Nanobody replacements against a DUF2147 domain-containing protein

The binder covered a patch of strands and loops, rich in charged and polar side chains, on a DUF2147 domain-containing protein from Bacteroidota. No affinities were measured; all structures and outcomes here were computed predictions.

Target: MKRYLILLLVVFASTATRAQNHADKIIGVWLNEEKTTKIEIFKNGSSYSGKVIWLAQLNDVNGNPRLDKNNPDPDKRNQKILGLTIITGLKYSKNKWSGGSIYGPNRGQYANCSLILKSSGELQITVTKGVFSETKIWTKI

Starting nanobody: QVQLVESGGALVQPGGSLRLSCAASGFESRYLGTRWYRQAPGKEREWVAGMDPWLASLSYEDSVKGRFTISRDDARNTVYLQMNSLKPEDTAVYYCNVHKMTEYWGQGTQVTVSS

Structure prediction before any mutation:
């Protein structure tokens, strides 16, 4: 009786640890499929966020750092795209990170996003806005 | 009815220029990332350039930076690869690729640079 209870507790603890360890596997630096942007995914409280840490085109045509000039909030249009947190609100459940928001500086628009970590180690990103949907592959760096 | 068609491949001399086209039909491609790849005989397919309409606009493989320029014409639903200062090592079949819900590839267009 007590040996079975101890064994069950170890199994439950190990399962919870593995689920938590799997949820954190998206933490790190990822290169988008177009190889234009590196995003650092990090844990923010109970959710996951993503920050732009590298751009293939750092500067605009005038040699100045690219700015978030199309942001719907006029007060944010002078902020740099480099360093911008563009993914927020991802929560892990059942092998999927869901409920996220992704911001696209080039369009000045928000969309919904979700992630699946493939067995290959690639990160599948699904971006949805209205009837429009796109699925891409990001690669860990 | 989703289709990508590459065109513009030709035989050119070293130092010449070509513009490849990737025309999309059956869907609006302006909101999707577009990628150019090439495959030389006996070699693995390699990434050449990418355009992401959401995050950052353009990226190029090191050996083509400054020589190749990716652009798009929204009215024609077409992405272009302008290739200048062509070298024999640019000889390959060039493919374009988009990823809606699944990946779509064109049939490829042959570029031959012969000295």

Numbering ran sequentially along each chain, not by an antibody scheme. Replacements were always in the binder, and each mutant was built from and compared with the running best, initially the starting nanobody.

D52->L, in CDR2, was predicted to be strongly unfavorable. The aspartate had hydrogen-bonded to target N32 and formed a salt bridge with target K136, despite lying near acidic E34. Leucine could do neither, which may explain why the mutant could not be placed reliably.

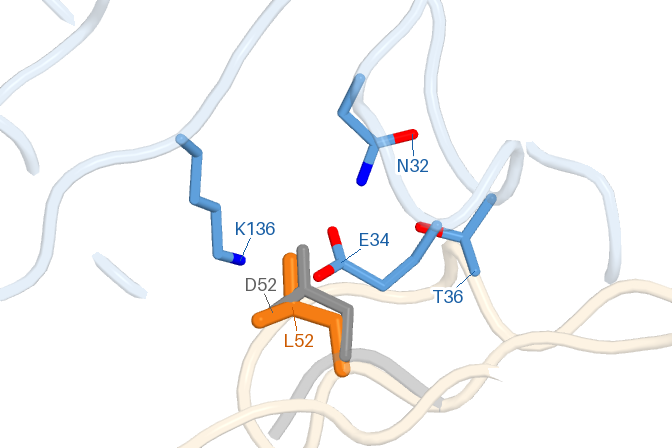
D52->L laid onto the earlier pose near target N32, E34, T36 and K136, with the old side chain gray, the new one orange and target residues blue. These views use one predicted model apiece and draw its polar contacts as dashes; the text counts only contacts that most of the models share.

The mutant with A56->P in CDR2 and H99->N in CDR3 showed essentially no change in predicted affinity. Proline reached target T37, L55, I81 and P105, where alanine had made little contact. Asparagine traded hydrogen bonds to target E33 and T135 for one to E134. Gains and losses may have cancelled, and neither replacement was kept.

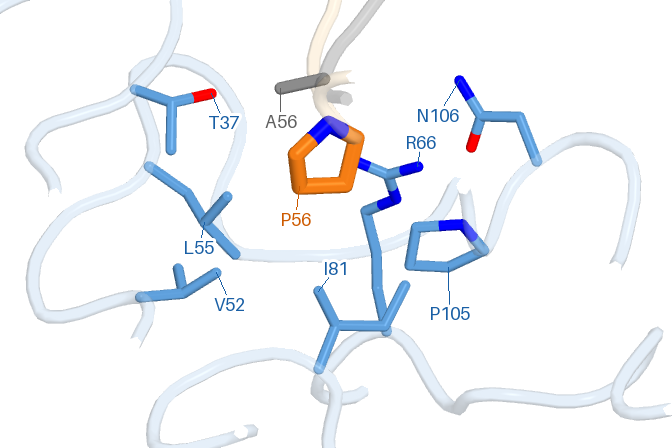
A56->P with target T37, L55, I81 and P105.

With L58->T applied to CDR2, predicted binding went up. Leucine had rested against target Q57 and made a backbone hydrogen bond to it, whereas threonine only grazed target T36, A56 and Q57. A small polar residue may have suited this polar edge, though the contacts did not explain the gain. This mutant became the running best.

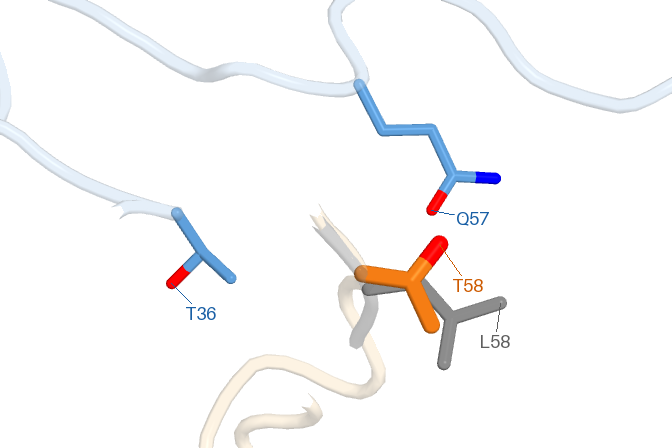
L58->T with target T36 and Q57.

G33->P, in CDR1, appeared to impair modeled binding. Proline pressed against target E34, which glycine had only brushed. Its ring also removed a backbone NH and restricted the loop, plausibly costing more than the contact returned.

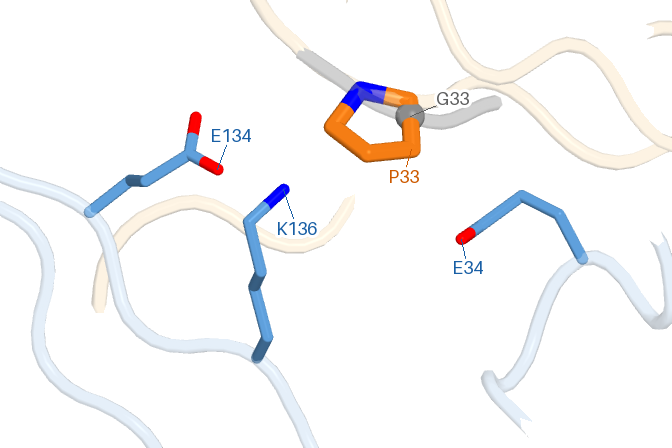
G33->P with target E34, E134 and K136.

The modeled complex suggested that H99->Y loosened binding. Histidine had hydrogen-bonded to target E33 and touched I137, while tyrosine found no lasting partner, perhaps being too large for the space. New hydrogen bonds from CDR2 to target Q57 and R66 did not compensate.

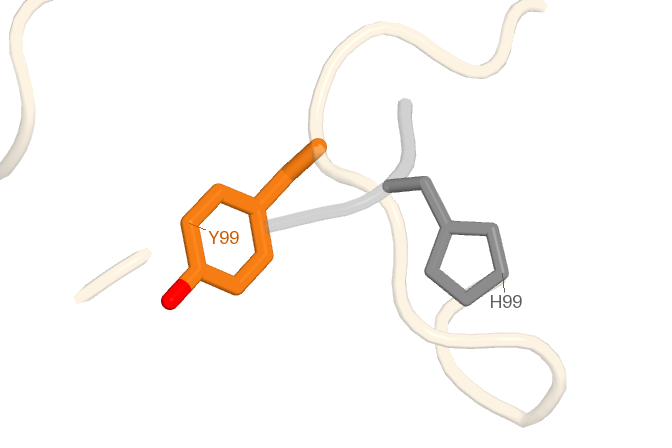
H99->Y, with the old binder laid onto the new pose and no target residue close enough to draw.

L55->Y, in CDR2, was computed to be unfavorable. Leucine had sat loosely by target T37, R66, P105 and N106. Tyrosine lay against target T37 and I86 and gained a backbone hydrogen bond to R66. The added contacts did not account for the loss, though burying a hydroxyl in nonpolar surroundings might have.

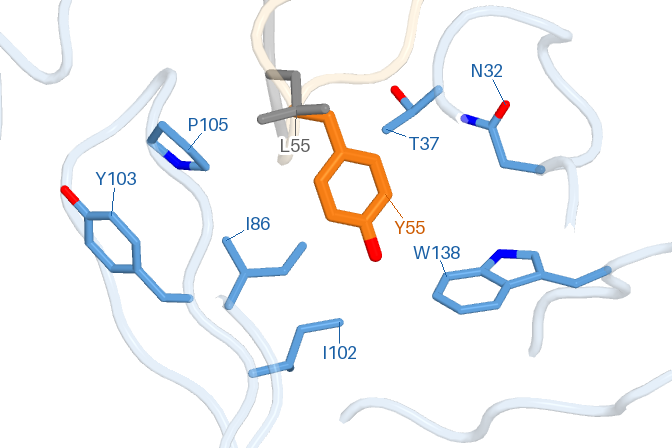
L55->Y with target T37, I86, I102 and P105.

Mutant G33->W showed a large loss in predicted affinity. Glycine had just reached target E34, and with tryptophan no dependable complex emerged. Together with the proline result, this suggested little room for a side chain.

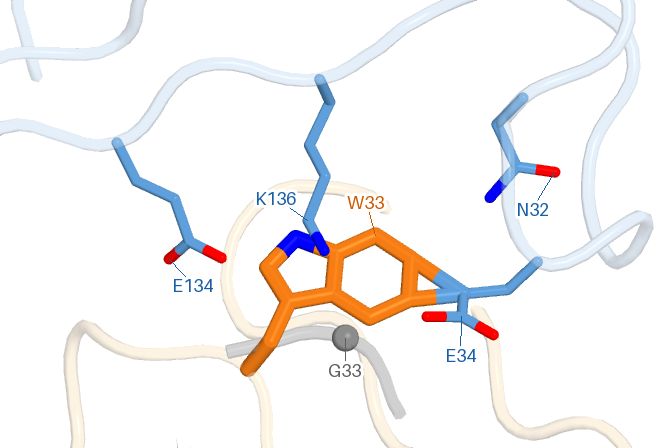
G33->W with target N32, E34, E134 and K136.

When L55->A was applied, predicted binding fell sharply, and the binder's placement became uncertain. Leucine's contacts near target T37 and P105 had been light, but its nonpolar bulk apparently filled space that a methyl group could not.

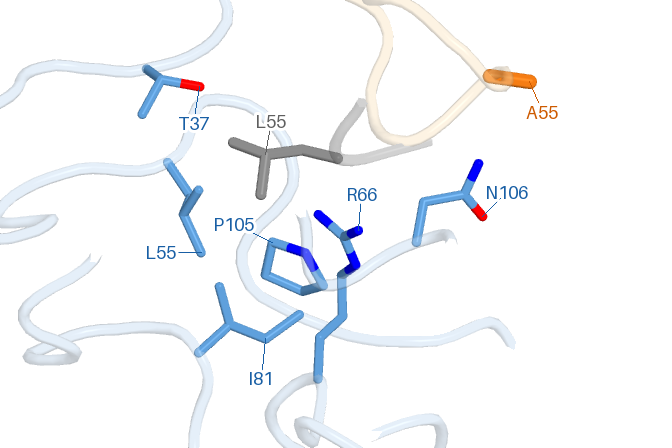
L55->A laid onto the earlier pose near target T37, I81 and P105.

S57->L, in CDR2, appeared to improve modeled binding. Serine had skimmed target T36, Q57 and R66; leucine settled against target T36, L55 and R66, probably covering their nonpolar portions. Binder D52 also gained a hydrogen bond to target T36, and binder W54 one to target E134. The mutant became the running best.

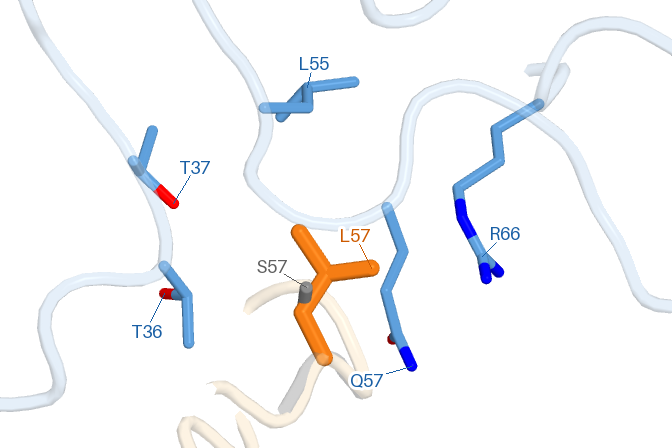
S57->L with target T36, L55, Q57 and R66.

The model suggested that P53->A, in CDR2, left binding about the same. Both residues hydrogen-bonded to target N106 through the backbone, so the ring seemed dispensable, although binder D52 lost its bond to target N32. Proline stayed.

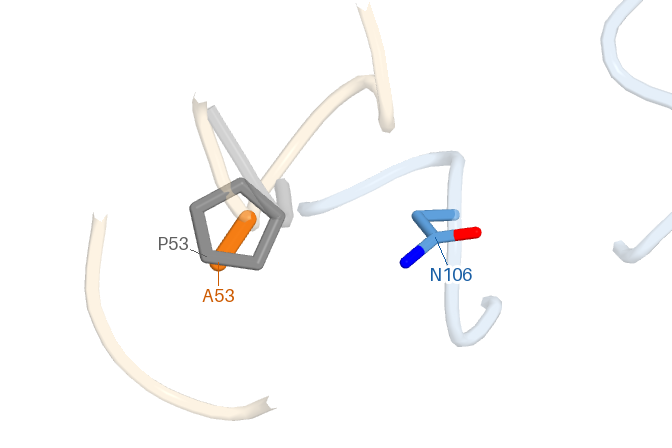
P53->A with target N106.

E103->Y, in CDR3, had no clear predicted effect. Tyrosine turned a like-charge approach to target E33 into a hydrogen bond and direct contact. However, binder H99 lost its bond to that glutamate, and binder K100 its backbone pairing with target T135, possibly offsetting the benefit. The replacement was dropped.

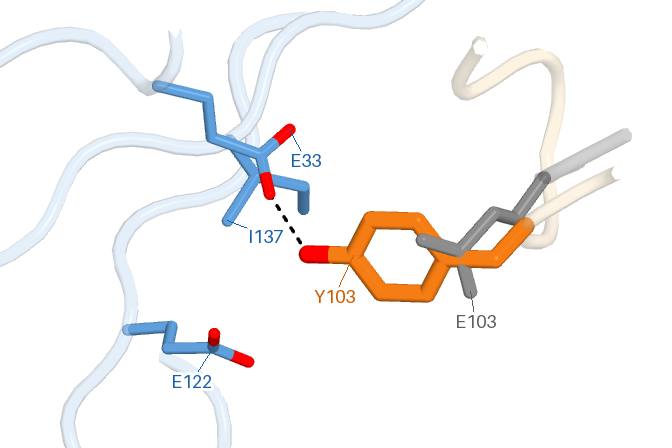
E103->Y with target E33, E122 and I137.

Mutant E28->N, in CDR1, showed little change in computed affinity and was not kept. Neither residue engaged the target consistently, so the charge there seemed unimportant.

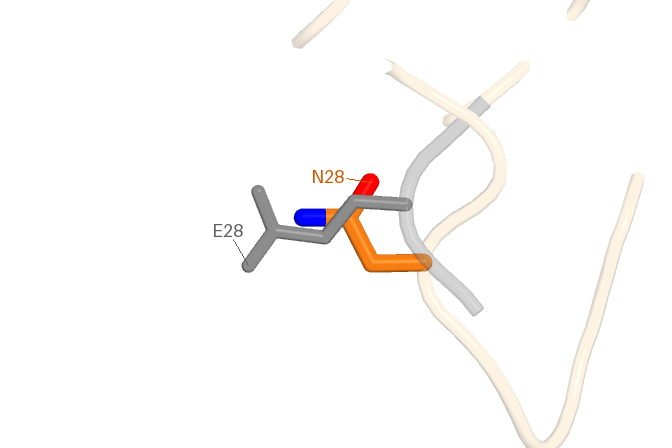
E28->N, with no target residue close enough to draw.

With G50->R in CDR2, predicted binding dropped steeply. Glycine had lain lightly against target E34 and T36. Arginine pushed against target E34 and K35, bringing its positive charge near the lysine's. The pose shifted and framework W47 lost contact with target K35, consistent with crowding and repulsion.

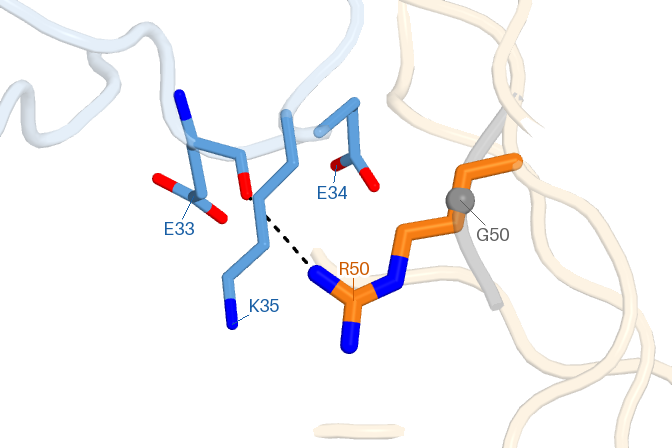
G50->R with target E33, E34 and K35.

W54->L in CDR2 and K100->S in CDR3 together appeared to weaken modeled binding. Tryptophan had spanned target I102, Y103, G104, V127 and K136 and hydrogen-bonded to E134. Leucine retained only the G104 contact and a backbone bond to target N106. Serine preserved lysine's backbone pairing with target T135 but lost a second bond there. The missing indole seemed the likelier cause, though neither replacement was tested alone.

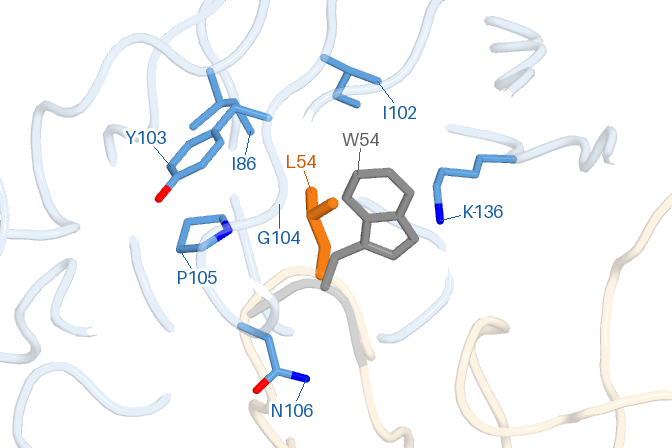
W54->L with target I102, Y103, G104 and K136.

The modeled complex suggested that G50->S greatly loosened binding. Serine added a hydrogen bond to the backbone of target E34, but binder R35 lost its salt bridge to that residue. Since a small neutral side chain also fared badly, lack of space probably mattered more than charge at this position.

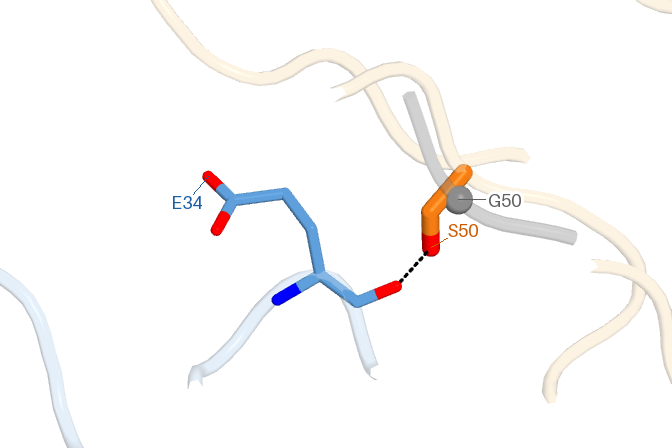
G50->S with target E34.

T34->I in CDR1 with L57->G was predicted to be unfavorable. Binder position 34 only grazed target E34 with either residue. Glycine gave up leucine's close fit against target T36, L55 and R66, and binder D52 lost its bond to T36. That pointed toward position 57, without excluding an effect of the isoleucine.

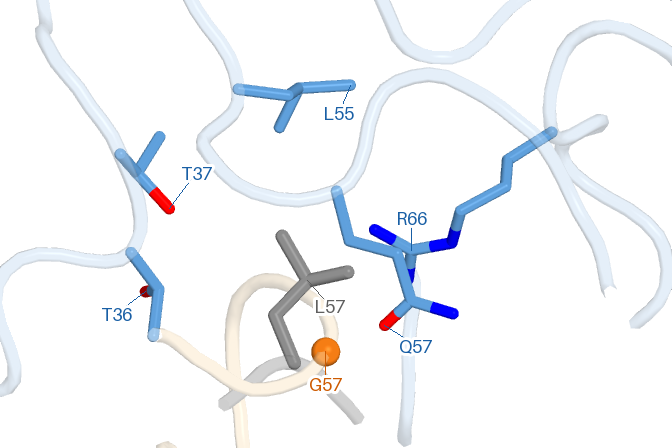
L57->G with target T36, L55, Q57 and R66.

The mutant with S29->F in CDR1 and L55->F showed a gain in predicted affinity. Position 29 stayed clear of the target before and after. At binder position 55, phenylalanine kept leucine's contacts with target T37 and P105 and added V52, I81 and I86. An aromatic ring without tyrosine's hydroxyl plausibly suited this hydrophobic pocket, although its contribution was not isolated. Both replacements entered the running best.

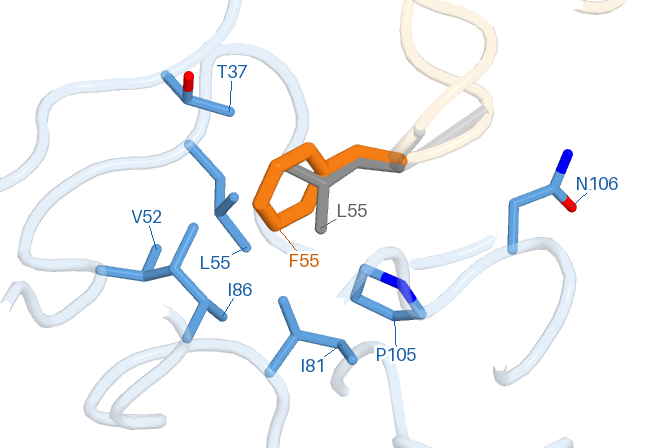
L55->F with target T37, V52, I81, I86 and P105.

When L57->N was applied, predicted binding went down. Asparagine hydrogen-bonded to the backbone of target T36 and Q57 but abandoned target L55 and R66, and binder D52 again lost its bond to T36. Nonpolar coverage seemed worth more here than added hydrogen bonds.

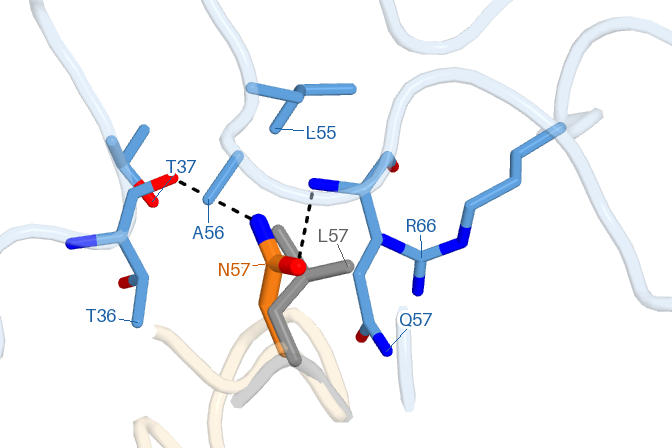
L57->N with target T36, L55, Q57 and R66.

The overall best design carried S29->F, L55->F, S57->L and L58->T. It was predicted to bind far better than the start, with a confidently modeled interface.

Final nanobody: QVQLVESGGALVQPGGSLRLSCAASGFEFRYLGTRWYRQAPGKEREWVAGMDPWFALTSYEDSVKGRFTISRDDARNTVYLQMNSLKPEDTAVYYCNVHKMTEYWGQGTQVTVSS

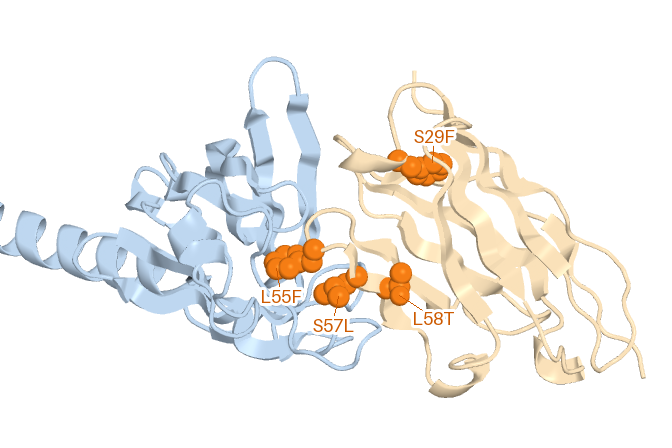
The whole final complex, with the target pale blue, the binder pale orange and side chains differing from the start as orange spheres.

For this target, the predictions favored a hydrophobic center supplied by CDR2: tryptophan at binder position 54 across target I102 to G104 and V127, phenylalanine at 55 in the pocket of target V52, I81, I86 and P105, and leucine at 57 against target T36, L55 and R66. The choices at 54 and 55 rested partly on paired replacements. Threonine was preferred to leucine at 58, where it hydrogen-bonded to target Q57 in the final model.

Around that center, the models favored aspartate at binder position 52, bonded to target N32 and T36, and histidine over tyrosine at 99, beside target E33. Binder R35 formed salt bridges with target E33 and E34, and binder K100 paired with the backbone of target T135, though neither was replaced alone. Binder positions 28, 53 and 103 tolerated the replacements tried. The predictions argued against giving up glycine at 33 or 50, placing leucine at 52, using alanine or tyrosine at 55, or making 57 small or polar.